# Side-chain replacements in a nanobody against a chelicerate Ig-like protein

Target, an Ig-like domain-containing protein from Chelicerata (possibly a single domain of it): MNLPCDIQSTIPDDEVYLVLWYKDEIAMPIYSLDARRGKLGQARHASSEELTGRSFFSAKEHPAVLQIDRISLDDEGIYRCRVDFKKARTRHSAILVTVVGK

Starting binder, a 118-residue nanobody: QVQLVQSGGGLVQAGGSLRLSCAASVRLSDLALMGWYRQAPGKQRELVADINDEGNPLYADSGKGRFTISRDNAKNTVYLQMNRLKPEDTAVYYCHALPKSDLRSSAWGQGTQVTVSS

Modelled complex:
Amino acid sequence: MNLPCDIQSTIPDDEVYLVLWYKDEIAMPIYSLDARRGKLGQARHASSEELTGRSFFSAKEHPAVLQIDRISLDDEGIYRCRVDFKKARTRHSAILVTVVGK
Amino acid sequence: QVQLVQSGGGLVQAGGSLRLSCAASVRLSDLALMGWYRQAPGKQRELVADINDEGNPLYADSGKGRFTISRDNAKNTVYLQMNRLKPEDTAVYYCHALPKSDLRSSAWGQGTQVTVSS
Repeated sequence: MNLPCDIQSTIPDDEVYLVLWYKDEIAMPIYSLDARRGKLGQARHASSEELTGRSFFSAKEHPAVLQIDRISLDDEGIYRCRVDFKKARTRHSAILVTVVGK
Repeated sequence: QVQLVQSGGGLVQAGGSLRLSCAASVRLSDLALMGWYRQAPGKQRELVADINDEGNPLYADSGKGRFTISRDNAKNTVYLQMNRLKPEDTAVYYCHALPKSDLRSSAWGQGTQVTVSS
């Protein structure tokens, strides 16, 4: 399963410094990309216990993508991507995931 | 461990205003996000507003245009100014923070009741 998130700024010479993924109304992020101390290639990635070993946020694509493997019914819900930029306003988006065939 | 102490809240008539406060046990510069969630009886806890370490706010639709989040770095405190309150704003309001050291390590305030009478 691939969840898109646009991390390109509308402002020239701007940088993404934080990407947070949420599921449903849970306040703790399920995935984080922390670029506050460097470039996107040196950013720190972390995931929740539920996603450990089966998730990765790829910033190499346009739009960037959260990849989640081995999908089950427990993975359905609303996924929210939050992108903090150094200059531009915080961007957020939401994706409804429905798991079918079960 | 980040500790959050809330103040403010109470009973107010519809159309009134309240200001909620949340003091952190650490410098606000050590927090990536700080903000407010609320939970009405029988409902899920939902985001109200937060503010990042650059001072950029994010507002949920429910309070957009009526609520303002701000921070005072000298006091390690974040404020939620709530104007034109509606009975639908009645809930327990919780301060929330994400430490920079571990973005998955949530800290929560004790909760404060806001009651808006018609």

The target site comprised strand residues, including Tyr17, Ser32, Arg82, Asp84 and His92, and loop residues, including Ala27, Pro29 and Arg36. Numbering was sequential along each chain, with no antibody scheme. All structures and effects were computed, and none was measured experimentally.

Each step modified the reference, meaning the best design up to that point, and was compared with it.

## Contacts across the three CDRs

Step 1 was L58A in CDR2, where the binder's Leu58 had packed against target His92. Once it was introduced, the predicted interaction weakened sharply, and no reliable binding pose emerged. Alanine was probably too short to cover the histidine ring.

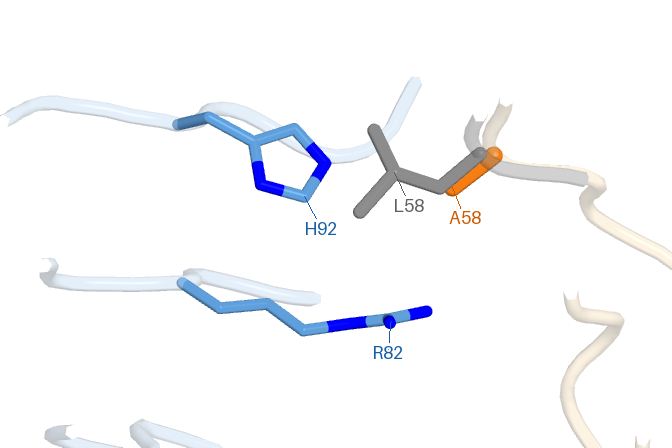
L58A near target Arg82 and His92, with the old side chain gray, the new one orange and target residues blue. Only one of the repeated predictions is pictured each time, with dashes for its possible hydrogen bonds; the discussion ignores those that don't recur across predictions.

Step 2 paired L33R/E54T. Binder Leu33 in CDR1 had rested on target Arg82, and Glu54 in CDR2 on target Tyr17. The pair seemed to diminish predicted affinity greatly, leaving the binder's placement uncertain. Setting one arginine beside another may have caused repulsion, but the two replacements could not be separated.

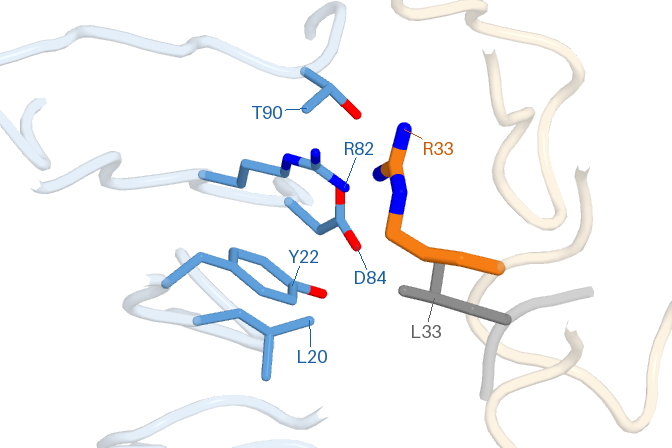
L33R with target Leu20, Tyr22, Arg82, Asp84 and Thr90.

Step 3, H96M, changed a CDR3 histidine that lay against target Ala27. If it went ahead, the reference was expected to remain by far the better binder. No dependable complex was obtained. A flexible methionine perhaps lacked the ring's shape, though this modest contact hardly explained so large a loss.

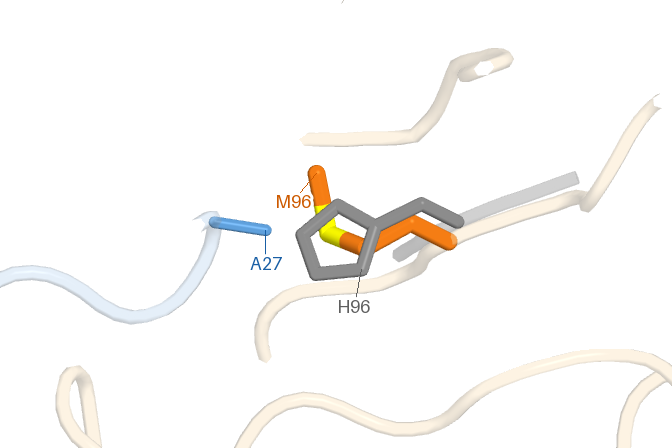
H96M beside target Ala27.

Step 4 was S106G, at a CDR3 serine that only grazed target Met28. Following it, the target was predicted to be bound about as well as by the reference, which was retained. Gly106 made no lasting contact and binder Arg104 slipped off Met28, apparently at little cost.

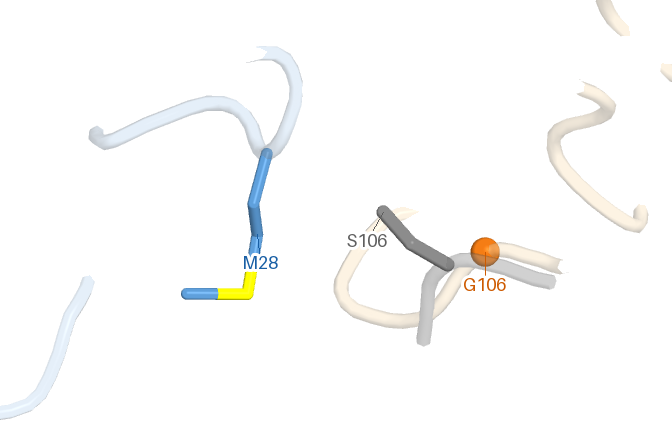
S106G beside target Met28.

Step 5 was N52W in CDR2, where Asn52 had hydrogen-bonded to target Tyr17 and Asp84 and packed against the latter. Per the model, it probably impaired recognition severely, and the binder found no convincing position. The bulky indole was presumably unable to fit where a small amide had bridged these polar groups.

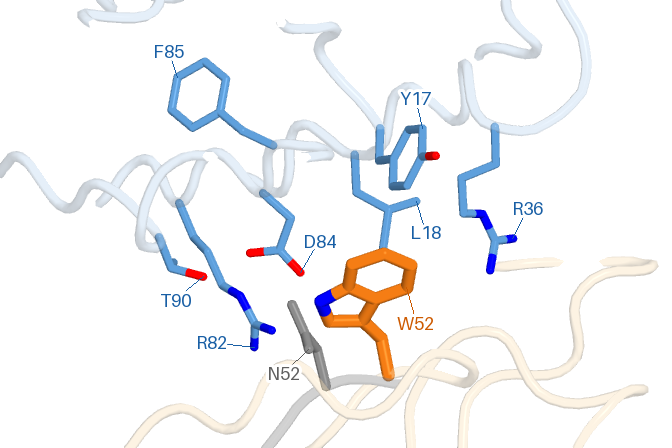
N52W among target Tyr17, Arg82, Asp84 and Thr90.

## CDR3 and the target surface around Ser32

Step 6, L103P, replaced a binder leucine that packed against target Ser32 and Asp34. Once proline was introduced, the modelled interaction became far weaker, with no trustworthy pose. Proline has less reach and restricts the backbone, and either property could have disrupted the loop's fit.

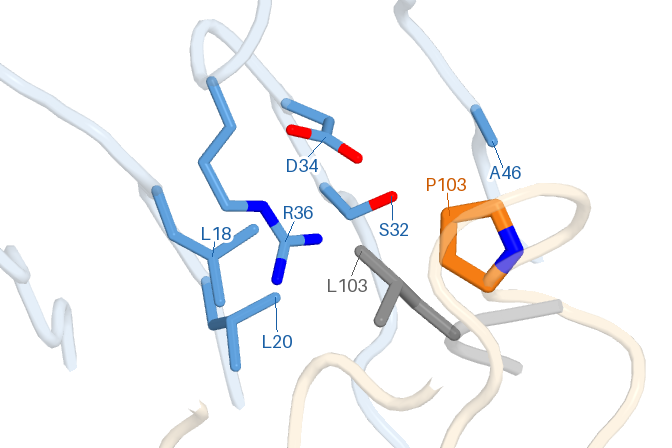
L103P with target Leu18, Leu20, Ser32 and Asp34.

Step 7 was R104W. Binder Arg104 had lain against target Met28, Ala46 and Ser47, and hydrogen-bonded to the Ser47 backbone. The replacement seemed to diminish computed affinity. Trp104 spread over target Met28 through Tyr31 and Ala46 through Ser48, but binder Asn52 and Glu54 lost their contacts with target Tyr17, and binder Leu103 left target Asp34. The large ring may have gained local packing by displacing the rest of the binder.

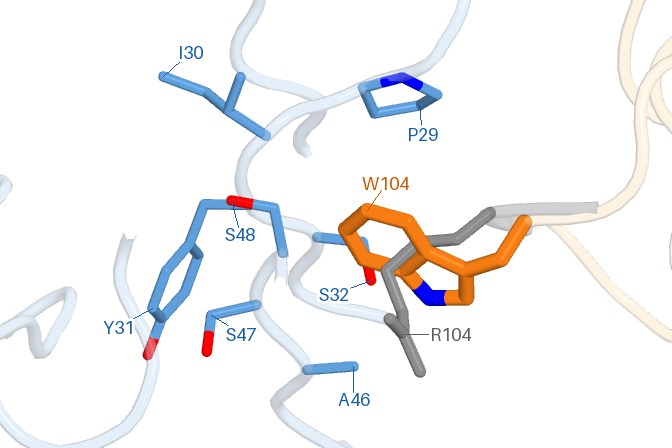
R104W with target Pro29 through Ser32 and Ala46 through Ser48.

Step 8, R104Y, replaced the same arginine, with its contacts to target Met28, Ala46 and Ser47. If it went ahead, the reference was predicted to be outperformed, so the variant became the new reference. Tyr104 packed against target Met28, Pro29, Ser32 and Ala46 through Ser48, and hydrogen-bonded to the Ser32 side chain and the Ser32 and Ala46 backbones.

Binder Asp53 gained packing against target Tyr17, although the Asn52 bond to Tyr17 and the Leu103 packing on Asp34 were again lost. A single ring apparently suited this patch better than arginine or the larger indole.

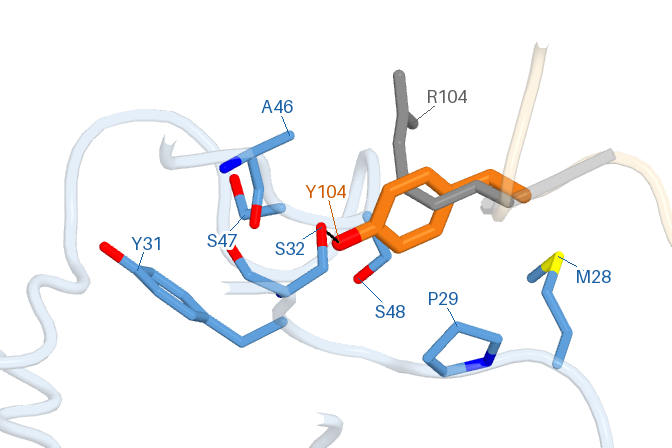
R104Y with target Met28, Pro29, Ser32, Ala46 and Ser47.

## CDR2 and CDR3 along the strands

Step 9 was N52P, at the binder asparagine still hydrogen-bonded to target Asp84. Following it, predicted binding was far worse than for the reference, and the complex could not be modelled with confidence. Proline cannot donate that hydrogen bond and may also have distorted CDR2.

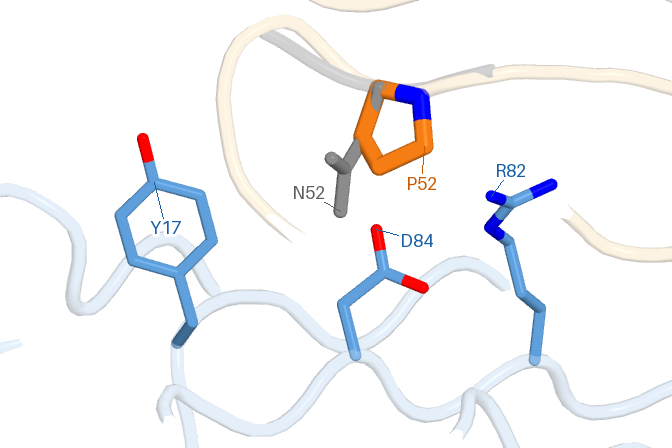
N52P laid onto the reference pose, with target Tyr17, Arg82 and Asp84.

Step 10 combined K100R/L103I in CDR3. Lys100 had packed against target Arg36 and shared a backbone hydrogen bond with it, while Leu103 now only brushed target Leu18, Leu20, Met28, Pro29 and Ser32. Per the model, the pair probably impaired recognition.

Arg100 packed against the like-charged Arg36 and made a backbone hydrogen bond with target Arg44, and Ile103 remained loosely engaged. Binder Asn56 gained a bond to the target Phe85 backbone, while binder Tyr104 lost its packing against target Ser32. Repulsion or isoleucine's branching could have been responsible.

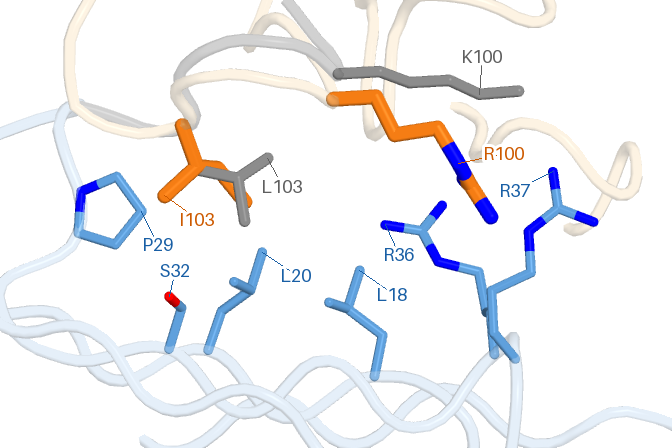
K100R/L103I with target Leu18, Leu20, Pro29, Ser32 and Arg36.

Step 11 was N56S/Y104F. Asn56 in CDR2 had lightly touched target Phe85, Ala88 and Thr90, and binder Tyr104 had packed and hydrogen-bonded around target Ser32 and Ala46. Once both were introduced, the predicted interaction strengthened, and this design became the reference.

Ser56 hydrogen-bonded to the side chain and backbone of target Thr90. Phe104 gave up the tyrosine's hydrogen bonds but extended its packing to target Ile30 and Tyr31. The hydroxyl at 104 therefore appeared dispensable, although neither replacement could be credited alone.

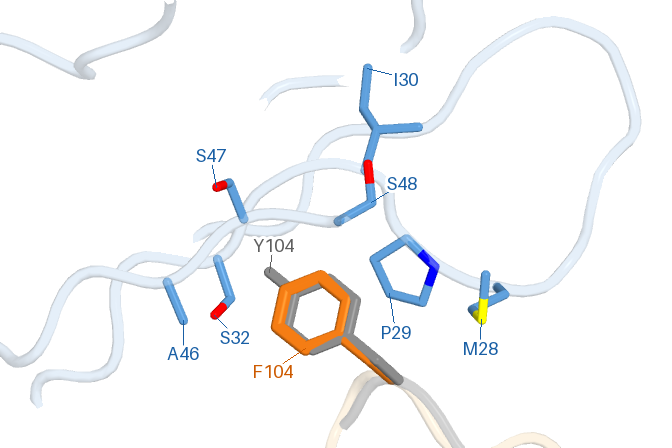
Y104F with target Met28, Pro29, Ile30, Ser32 and Ala46 through Ser48.

Step 12 applied N52P to this reference, in which binder Asn52 both bonded to and packed against target Asp84. It seemed to diminish predicted affinity greatly here too. Pro52 only skimmed target Arg82 and Asp84, and hydrogen bonds were lost from binder Asp53 to target Tyr17 and from binder Ser56 to target Thr90. This suggested that Asn52 also helped position its CDR2 neighbours.

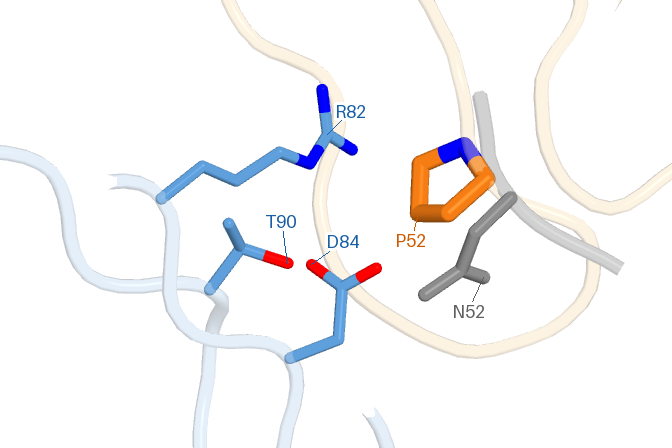
N52P with target Arg82, Asp84 and Thr90.

Step 13 was L103V, where the binder's leucine made glancing contacts with target Leu18, Leu20, Pro29, Ser32, Asp34 and Arg36. If it went ahead, the reference was expected to be much the better binder. No well-defined pose resulted. Such light contacts did not explain the loss, so leucine may also have supported the shape of CDR3.

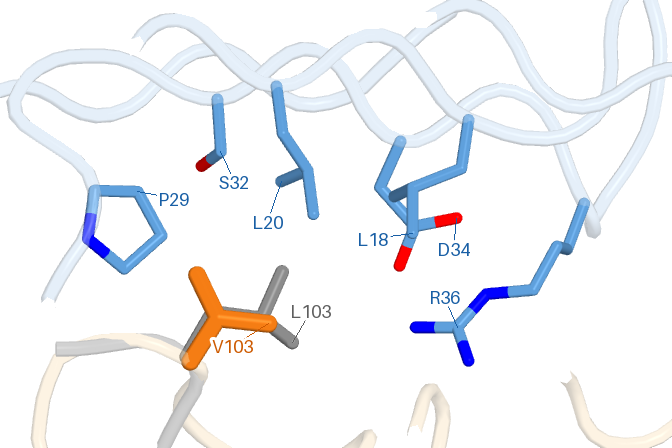
L103V with target Leu18, Leu20, Pro29, Ser32, Asp34 and Arg36.

Step 14 joined S56G/L98I. Binder Ser56 had bonded to target Thr90, and Leu98 in CDR3 had packed against target Pro29. Following the pair, the target was predicted to be bound worse than by the reference. Ile98 kept the Pro29 contact, whereas Gly56 merely brushed target Arg82 and Thr90. The missing hydrogen bonds were a plausible cause, though isoleucine may have contributed.

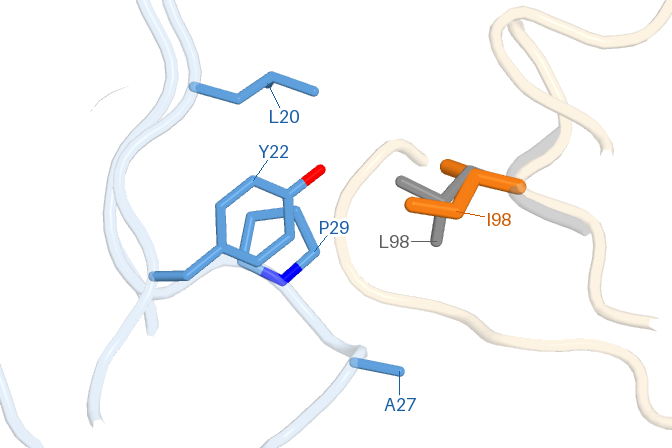
L98I with target Leu20, Tyr22, Ala27 and Pro29.

## Around target Tyr17, Arg36 and Arg82

Step 15, D53N, altered a CDR2 aspartate hydrogen-bonded to target Tyr17. Per the model, it probably left recognition about intact, and the reference was kept. Asn53 made only faint contact with Tyr17, suggesting that neither the bond nor the negative charge mattered much.

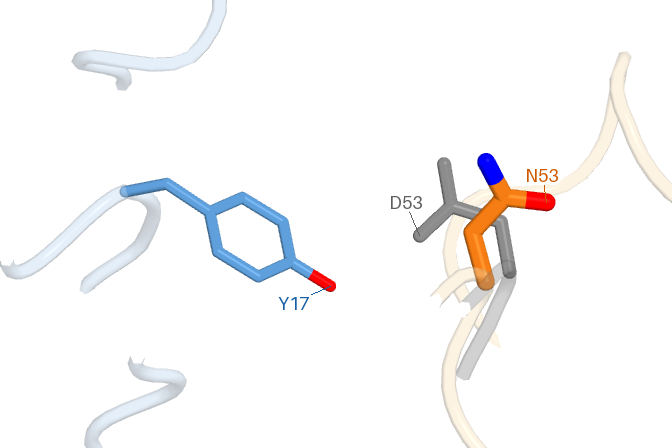
D53N beside target Tyr17.

Step 16 was K100W, at the binder lysine that packed against target Arg36 and shared a backbone hydrogen bond with it. Once it was introduced, the predicted interaction strengthened greatly, making this variant the reference. Trp100 lacked that bond but packed against target Tyr17, Leu18, Asp34 and Arg36. It probably helped by covering more surface and by placing a neutral aromatic ring, instead of a positive charge, beside the arginine.

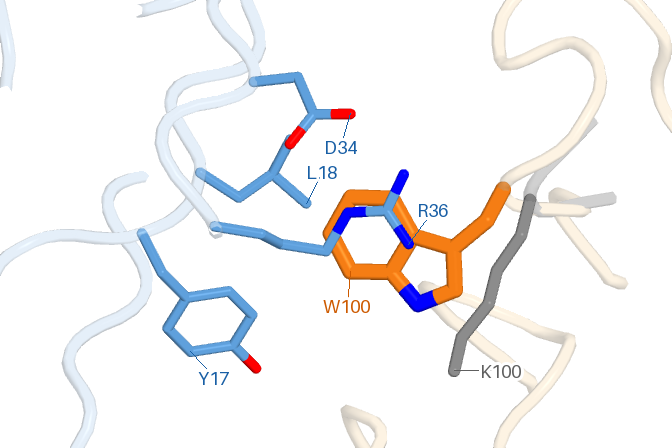
K100W with target Tyr17, Leu18, Asp34 and Arg36.

Step 17 was L33K, at the CDR1 leucine resting on target Arg82. It seemed to diminish computed affinity sharply, and no credible pose remained. As suspected for arginine in step 2, a positive charge probably sat poorly beside Arg82, and it may have disturbed that residue's salt bridge with binder Asp50.

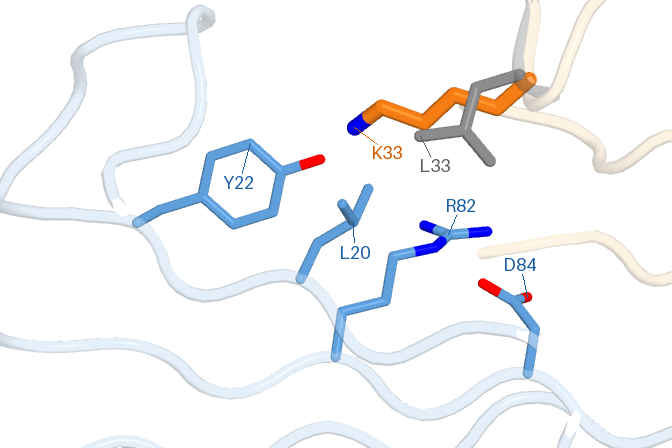
L33K laid onto the reference pose, with target Leu20, Tyr22, Arg82 and Asp84.

## The resulting interface

The best design came from step 16 and carried N56S/K100W/R104F relative to the start. It was predicted to bind far better than the starting nanobody, with a confidently modelled interface.

Its sequence: QVQLVQSGGGLVQAGGSLRLSCAASVRLSDLALMGWYRQAPGKQRELVADINDEGSPLYADSGKGRFTISRDNAKNTVYLQMNRLKPEDTAVYYCHALPWSDLFSSAWGQGTQVTVSS

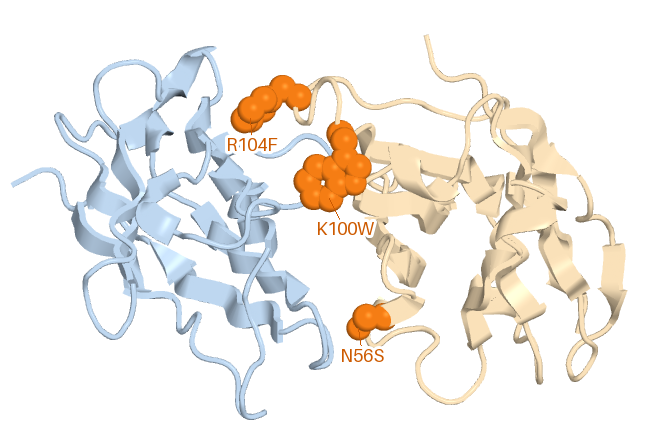
The whole complex, with the target pale blue, the binder pale orange and side chains differing from the start as orange spheres.

The predictions favored aromatic side chains at two CDR3 positions: tryptophan at 100, against target Tyr17, Leu18, Asp34 and Arg36, and phenylalanine or tyrosine at 104, against target Met28 through Ser32 and Ala46 through Ser48. In CDR2 they favored small polar residues, with Asn52 bonding to target Tyr17, Asp84 and Thr90 in the best design. Ser56 also bonded to Thr90, though it was never tested alone.

They also favored keeping binder Leu33 on target Arg82, Leu58 on His92 and His96 on Ala27, along with Leu103. Binder Leu98 packed against target Pro29, while the Asp50 salt bridge and the packing of framework Tyr37 and Trp108 on target Ala27 persisted untested. Binder positions 53 and 106 tolerated the replacements tried. The predictions argued against positive charge near target Arg82 and probably Arg36, tryptophan at binder positions 52 or 104, proline at 52 or 103, and shortening the leucines at 58 or 103.